Mutating a minibinder against a Streptosporangiaceae protein

The target is the REase associating with pPIWI RE domain-containing protein from Streptosporangiaceae.

Target sequence: MNIRPVPLTYKGVTFRSTLEADWAATLDELGIYWQYEPIALQLPSGQHYLPDFYLPTLHTWAEVKGPHWERLDKPLELAKTLAVDWPGWQTHIHVVILEAAGPGDAASWRAPDTTGWGDLWLTDCGDCGLWTWITADGKCWRCGHTGGGTHPLYWPATANQQHSNGPGYPTLTMTRAPRPEQS

Starting binder sequence: MSARLSEEEARALLRELVGDDADAVLEAASEVELDEETGHLYVFVDTPEGAAEVFRIAAEHSDSVSLFVDRDEDGYPVLILNNGRPRRRR

Modelled complex:
Amino acid sequence: MNIRPVPLTYKGVTFRSTLEADWAATLDELGIYWQYEPIALQLPSGQHYLPDFYLPTLHTWAEVKGPHWERLDKPLELAKTLAVDWPGWQTHIHVVILEAAGPGDAASWRAPDTTGWGDLWLTDCGDCGLWTWITADGKCWRCGHTGGGTHPLYWPATANQQHSNGPGYPTLTMTRAPRPEQS
Amino acid sequence: MSARLSEEEARALLRELVGDDADAVLEAASEVELDEETGHLYVFVDTPEGAAEVFRIAAEHSDSVSLFVDRDEDGYPVLILNNGRPRRRR
């Protein structure tokens, strides 16, 4: 028996799965704006890709890892297409995979092509105040500042699970979107 | 065949696609070209902020605008806006 994702309506949007709705609720708790399935993209390969979210203030497309067989080839192609080695651009994450891992629905995320874990933190930058990804260079892509503001540098939960000495870094617990009452 | 547009020409065509957001697209773009065969507008961007602004606007007009993401011949992103029809070979 295949277990199908259960649609869930949250803030007037019907998400294809409860995990997607929970991510929307989690982003709301952080004050991060999101657009659900805002527009299908045609990629250079000719393939069509409808990312689950666009996060305008992070300048990031997001794909939620769900129960379906979802390939990373489309988010990877998008990430590669948007990766620019232009002078003056700092490291920026254009595409992220959002997931939940471990007990208590700890939030996790990764870049589509990384084989490494734990070098992608999420925080509100301590200098510019905007949400940002922090990568191995340790810097906000907008202003170069290192360190969080009103939030710590959140570590993805899967990185803790894969490192043998689980570093005790702060993780983000997902907020669950309200489920409908049973009748 | 594509052709570089004057700012006035680009604004007029962009206004047909994204309405009052046309000026924001022009500010985000380094250049706009028209593919005369398809009517598609090629919006060249050279910053992450410019690309993000075009993405935001395209998403707000998603019932009338399609968006293709590609790279130009120099390896920079180009965002291609059209009237909801996909490109034939891309």
């Amino acid at each position: 028996m295949n277990i199908r994702p259960v649609p869930l309506t949250y803030k007037g949007v019907t998400f294809r799965s409860t995990l997607e709705a929970d991510w929307a609720a989690t982003l709301d708790e952080l004050g991060i704006y999101w657009q659900y399935e805002p527009i299908a993209l045609q990629l250079p390969s000719g393939q069509h890709y409808l990312p689950d979210f666009y996060l305008p203030t992070l300048h990031t497309w997001a794909e939620v890892k769900g129960p379906h067989w979802e390939r990373l080839d489309k988010p990877l192609e998008l990430a590669k297409t948007l990766a620019v080695d232009w002078p003056g651009w700092q490291t920026h994450i254009h595409v992220v995979i959002l997931e939940a891992a471990g007990p208590g629905d700890a939030a996790s995320w990764r870049a589509p092509d990384t084989t490494g874990w734990g070098d992608l933190w999420l925080t509100d930058c301590g200098d510019c105040g905007l949400w940002t990804w922090i990568t191995a260079d340790g810097k906000c892509w907008r202003c170069g500042h290192t360190g969080g503001g009103t939030h710590p540098l959140y570590w993805p939960a899967t990185a803790n699970q894969q490192h043998s000495n689980g570093p005790g870094y702060p993780t983000l617990t997902m907020t669950r979107a309200p489920r409908p009452e049973q009748s | 065949m594509s052709a570089r547009l004057s700012e006035e020409e680009a604004r007029a065509l962009l206004r047909e696609l994204v309405g009052d957001d046309a000026d924001a697209v022009l500010e985000a773009a380094s250049e706009v070209e028209l593919d005369e065969e398809t009517g598609h507008l090629y919006v060249f961007v050279d910053t992450p902020e410019g690309a993000a602004e075009v993405f935001r606007i395209a998403a707000e007009h998603s019932d009338s605008v399609s968006l293709f993401v590609d790279r130009d011949e120099d390896g920079y992103p180009v965002l291609i806006l059209n009237n909801g029809r996909p490109r034939r070979r891309r």

However plausible they seem, all structures and binding effects here are computed, not measured.

1. True or false: T47S, at a binder loop residue with no steady target contact, would boost affinity. Result: True, predicted affinity goes up, and this mutant becomes the current lead. S47 packs against target W89, although binder V69 loses target L82. A smaller side chain may fit better beside the tryptophan.

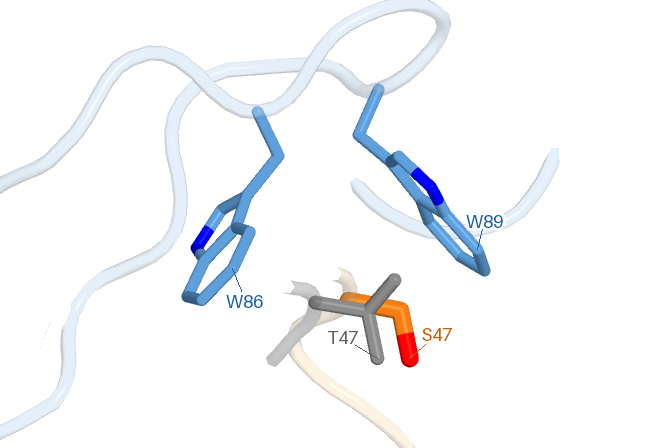
T47S beside target W86 and W89, with the old side chain gray, the new one orange and target residues blue. Here and below, any dashes link polar atoms that lie close in one sampled model; the description keeps to bonds found in a majority of the models.

2. Binder F55, in helix 3, rests on target Y54, W61 and L82. Does the F55L mutant retain less affinity than the current lead? Result: Yes, it is predicted to retain far less. No reliable binding pose emerges. Leucine probably cannot cover this hydrophobic patch as the larger ring does.

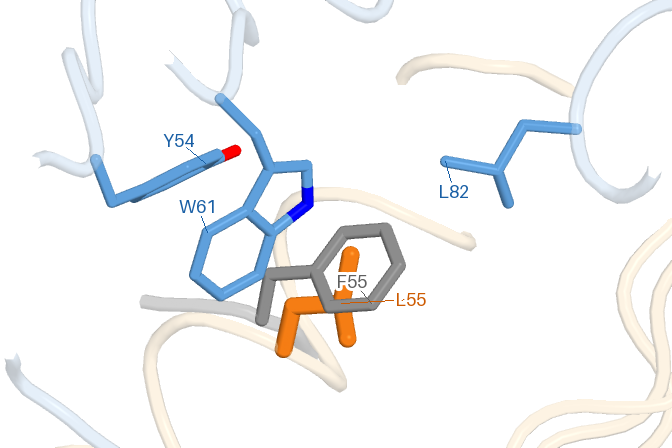
F55L with target Y54, W61 and L82.

3. Binder S47 touches target W89, A52 meets target H59, and D70 grazes target P44 and T81. Should S47T+A52E+D70S go into the affinity-maturation round? Result: No; it seems to undermine predicted binding severely. The binder's placement becomes uncertain. Undoing T47S probably hurts, as may a charge at position 52, but the effects are not separated.

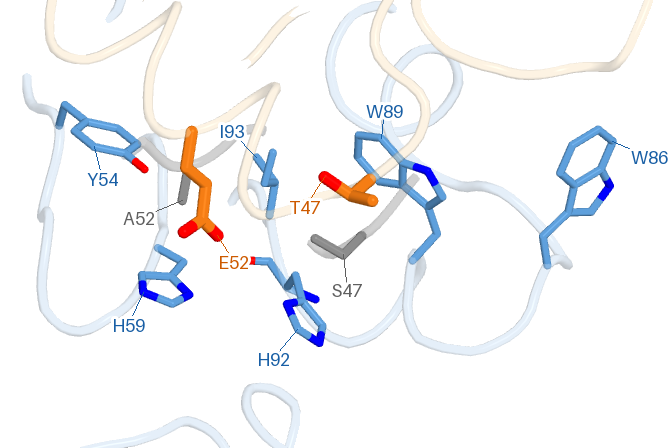
A52E and S47T near target Y54, H59, W86 and W89.

4. Binder A52 contacts target H59, D70 brushes target P44 and T81, and Y76 lies on target V84, W86 and P87. True or false: A52F+D70Q+Y76R would boost affinity. Result: False; predicted affinity drops sharply. No convincing complex forms. Crowding at 52 or losing the ring at 76 could be responsible.

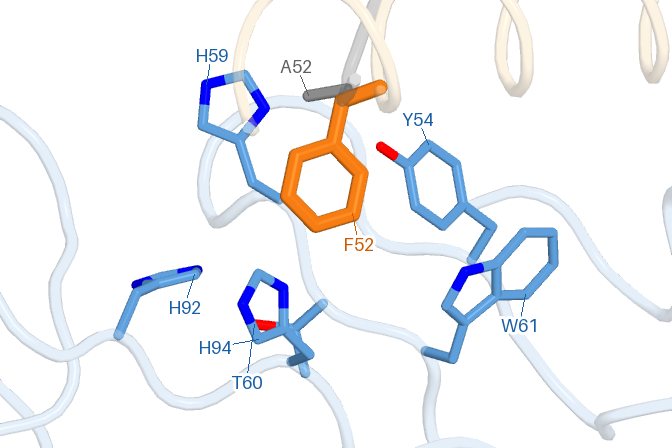
A52F near target Y54, H59 and W61.

5. Binder D46 grazes target W86, and F55 covers target Y54, W61 and L82. Binder V69 touches target L78 and shares a backbone hydrogen bond with target Q42. Does D46T+F55L+V69L retain less affinity than the current lead? Result: Yes, far less in the prediction. T46 still grazes W86, but L55 keeps only W61 and L69 only its backbone bond. Thinner hydrophobic packing probably outweighs a new contact between binder L67 and target I39.

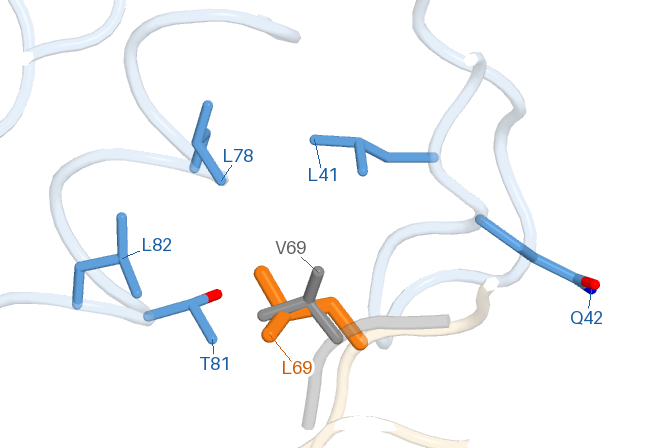
V69L with target L41, Q42, L78, T81 and L82.

6. Should P86L, at a binder loop position without lasting target contact, go into affinity maturation? Result: No; it is predicted to weaken binding. L86 makes no steady contact either, while binder V69 gains target T81. These contacts do not explain the decline.

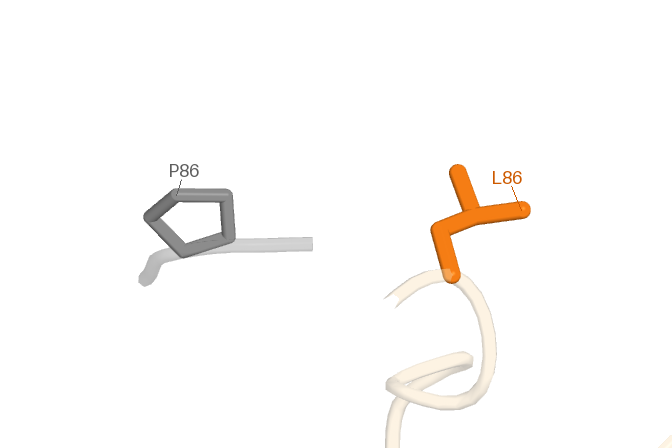
P86L, with no target residue near enough to draw.

7. Binder A52 touches target H59. Binder L67 and V69 touch target L41 and L78, respectively, and both hydrogen-bond to the backbone of target Q42. True or false: A52M+L67I+V69K would raise affinity. Result: False; computed affinity falls steeply. The pose is unreliable. Lysine's charge among target leucines is a plausible cause, though either other mutation may contribute.

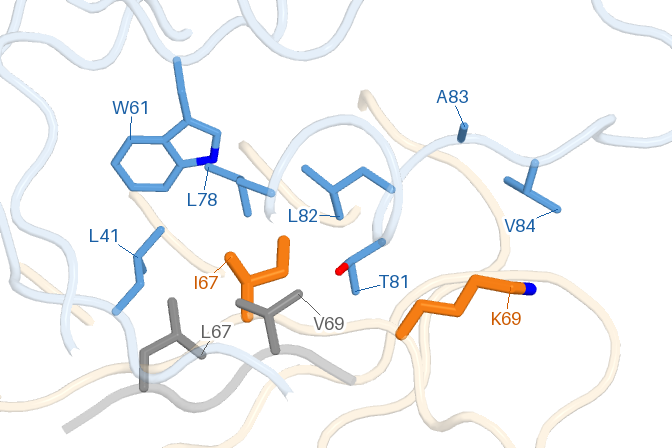
V69K and L67I overlaid on the current lead's pose, near target L41, W61, L78 and L82.

8. Does F55Q, replacing the binder ring that meets target Y54, W61 and L82, leave less affinity than the current lead has? Result: Yes, much less is expected. The mutant finds no dependable pose. A polar amide presumably suits this aromatic, greasy surface poorly.

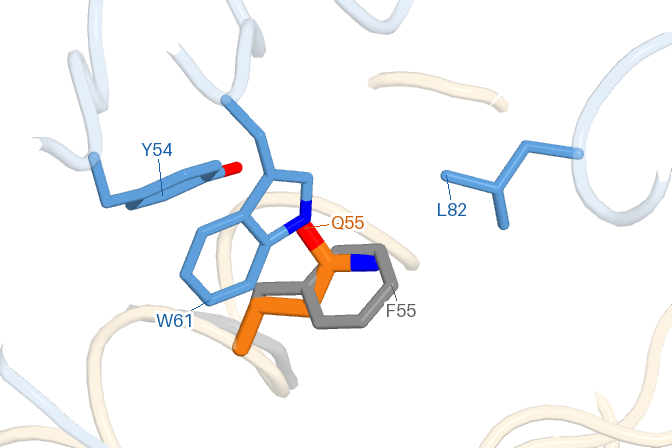
F55Q overlaid on the current lead's pose, beside target Y54, W61 and L82.

9. Binder Y76, in strand 5, lies against target V84, W86 and P87. Should Y76N enter affinity maturation? Result: No; it seems to undermine modelled binding. N76 touches and hydrogen-bonds to W86 but loses the other two, and binder P77 loses target L82. The new bond apparently cannot replace the ring's broad packing.

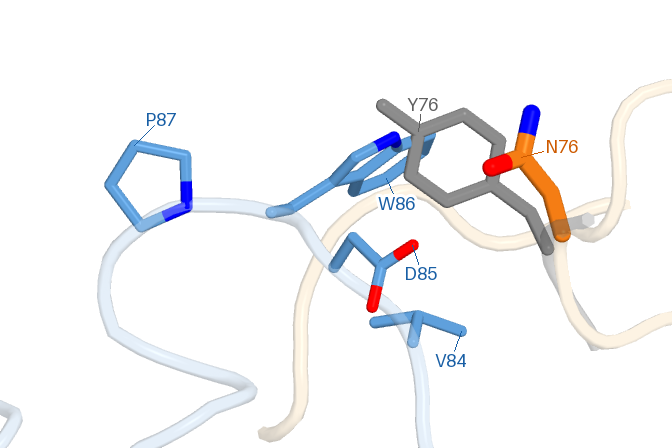
Y76N with target V84, D85, W86 and P87.

10. Binder S47 meets target W89, F55 contacts target Y54, W61 and L82, and binder R87 has no steady partner. True or false: S47L+F55L+R87Y would boost affinity. Result: False; predicted affinity goes down. L55 keeps Y54 and W61, while L47 and Y87 only brush target L82 and Q42, respectively. Binder E49 loses its salt bridge to target R142, and binder Y76 and P77 lose target P87 and W86. These losses probably matter, but do not explain why the drop is milder than with F55L alone.

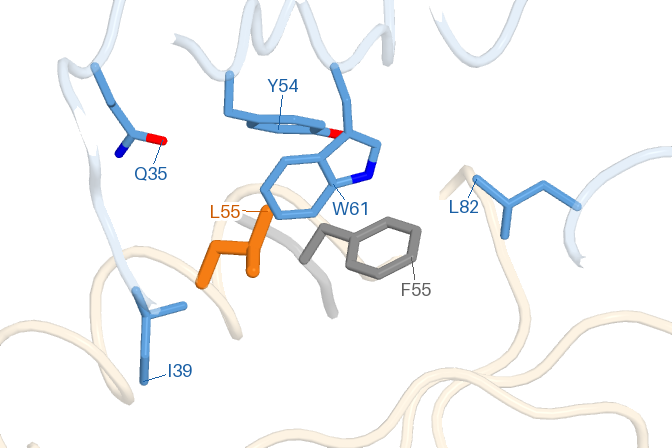
F55L among target I39, Y54, W61 and L82.

11. Binder R56, in helix 3, touches target P56; F68, in strand 4, touches target Q42; and loop residue R90 has no stable contact. Does R56I+F68Y+R90F retain less affinity than the current lead? Result: No, it is predicted to hold more, and becomes the current lead. I56 reaches target Y54 as well as P56, Y68 keeps Q42, and F90 stays unengaged. Binder P48, A59 and V69 gain target H92, I39 and L82, respectively, while binder S62 loses its hydrogen bond to the target P38 backbone. Wider hydrophobic packing may explain the gain, though no mutation can be credited alone.

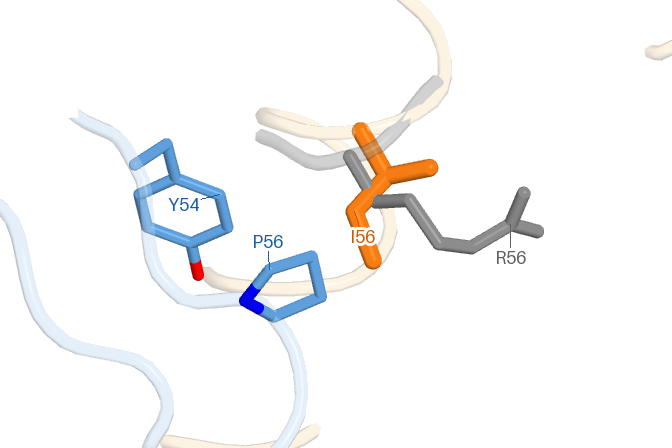
R56I beside target Y54 and P56.

12. Binder A52, S62 and Y76 touch target H59, I39 and V84, respectively. Should A52F+S62A+Y76R go into affinity maturation? Result: No; predicted binding suffers badly. The binder docks differently, with F52 on target L41, P44, L78 and T81, A62 on target H59 and W141, and R76 without a steady partner. Bulk at 52 or charge at 76 may disfavor the original arrangement.

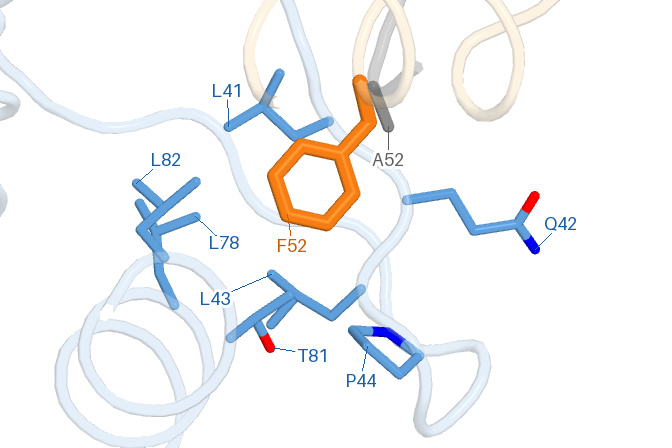
A52F near target L41, P44, L78 and T81, with the old binder overlaid on the mutant's pose.

13. True or false: F90H, at the binder's terminal residue, which lacks steady target contact, would boost affinity. Result: False; computed affinity stays about level, and F90 is kept. H90 is equally unengaged, suggesting that this side chain matters little.

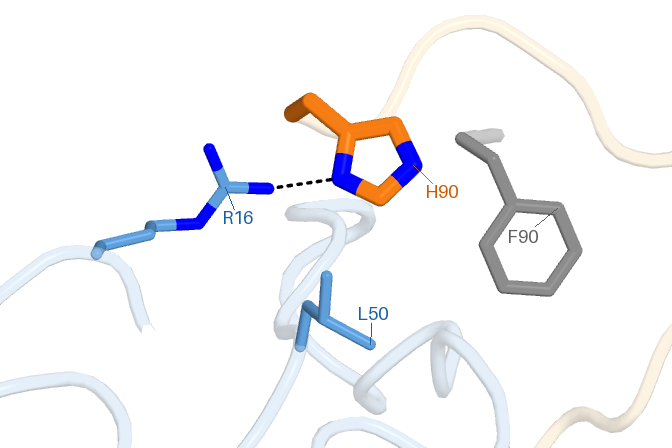
F90H with target R16 and L50, the old binder overlaid on the mutant's pose.

14. Binder P48, in helix 3, nestles against target W86, W89 and H92. Does the P48T mutant retain less affinity than the current lead? Result: No, it is predicted to retain about the same, and P48 stays. T48 keeps W89 and H92 and hydrogen-bonds to target H59 through its backbone and side chain. That may offset lost packing: binder residues 48 and 77 leave target W86, and binder S47 and E49 leave target W89.

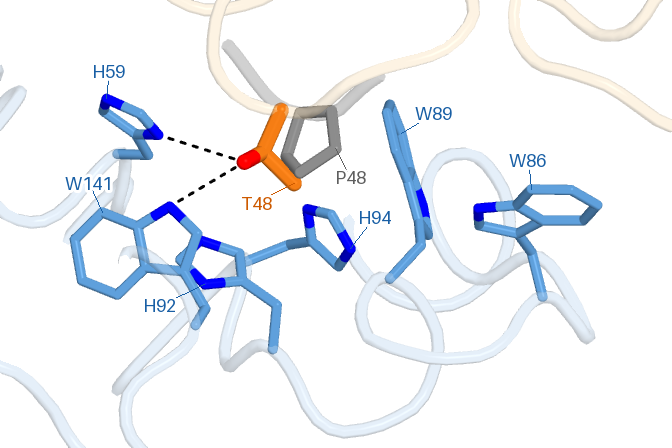
P48T with target H59, W86, W89 and H92.

15. Binder E49 touches target H59 and W89 and forms a salt bridge with target R142. Binder F55 covers target Y54, W61 and L82, and A59 meets target P38 and I39. Should E49R+F55Q+A59V enter affinity maturation? Result: No; it seems to undermine modelled binding heavily. No trustworthy pose results. F55Q is very damaging alone, and R49 may add repulsion from target R142.

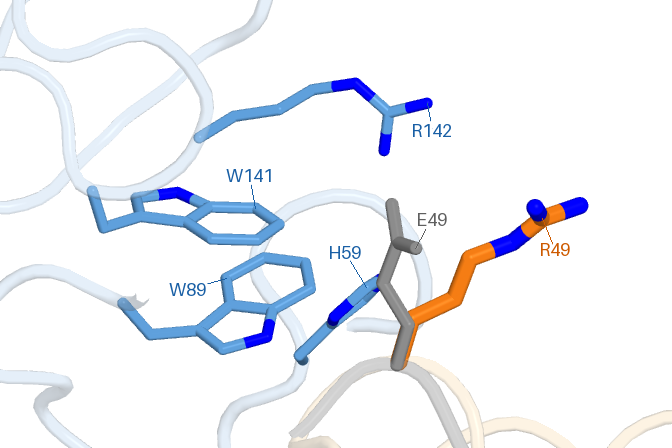
E49R overlaid on the current lead's pose, near target H59, W89, W141 and R142.

16. Binder D70, in strand 4, rests against target P44. True or false: D70Q would boost affinity. Result: False; predicted affinity stays roughly level, so D70 remains. Q70 makes the same contact, which apparently needs no charge. This suggests that the other mutations drive the decline in mutant 4.

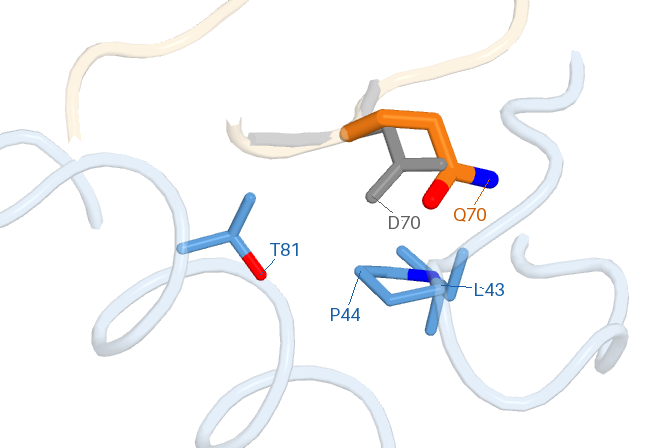
D70Q beside target L43, P44 and T81.

17. Binder V69 contacts target L41, L78, T81 and L82 and pairs with the target Q42 backbone; binder P86 and R88 lack steady contacts. Does V69L+P86L+R88A retain less affinity than the current lead? Result: Yes, far less by prediction. L69 keeps only L41 and the backbone bond, while binder I56 and D70 lose target Y54 and P44, respectively. Leucine may fit less snugly than valine, though P86L also hurts alone.

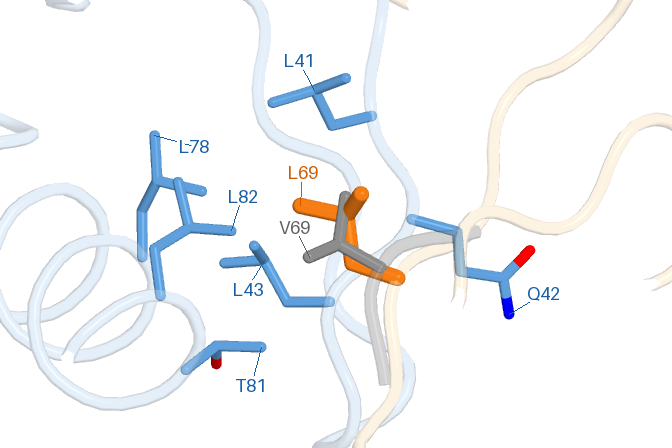
V69L among target L41, Q42, L78, T81 and L82.

The best design is mutant 11, which carries T47S+R56I+F68Y+R90F and is predicted to bind far better than the starting binder, with a confidently modelled interface.

Final sequence: MSARLSEEEARALLRELVGDDADAVLEAASEVELDEETGHLYVFVDSPEGAAEVFIIAAEHSDSVSLYVDRDEDGYPVLILNNGRPRRRF

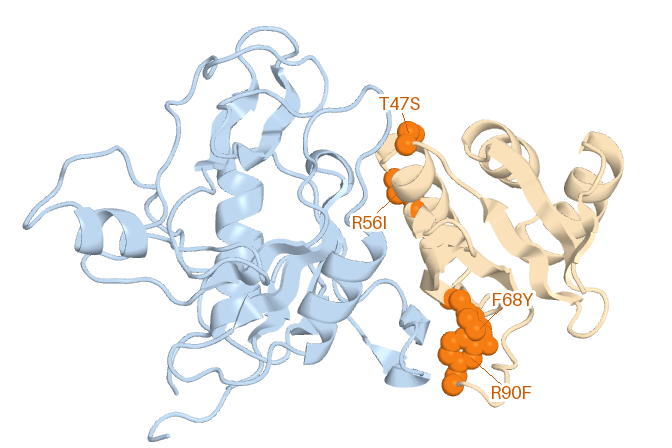
The final complex, with the target pale blue, the binder pale orange and side chains that differ from the start as orange spheres.

The predictions favor a largely hydrophobic interface built on binder helix 3 and strand 4. In the helix, they favor phenylalanine at 55 against target Y54, W61 and L82, probably supported by alanine at 52, isoleucine at 56 and glutamate at 49 opposite target R142. In the strand, L67 and V69 pair with the target Q42 backbone, valine appears to suit the nearby target leucines, and R71 hydrogen-bonds to the backbone of target K80, T81 and A83. The target loop from V84 to W89 prefers a small serine at binder position 47 and a tyrosine ring at 76.

Binder positions 48, 70 and 90 tolerate the single mutations tried. The predictions argue against leucine or glutamine at 55, asparagine at 76 and leucine at 86. Combined mutants also warn, less conclusively, against larger side chains at 52 or 69.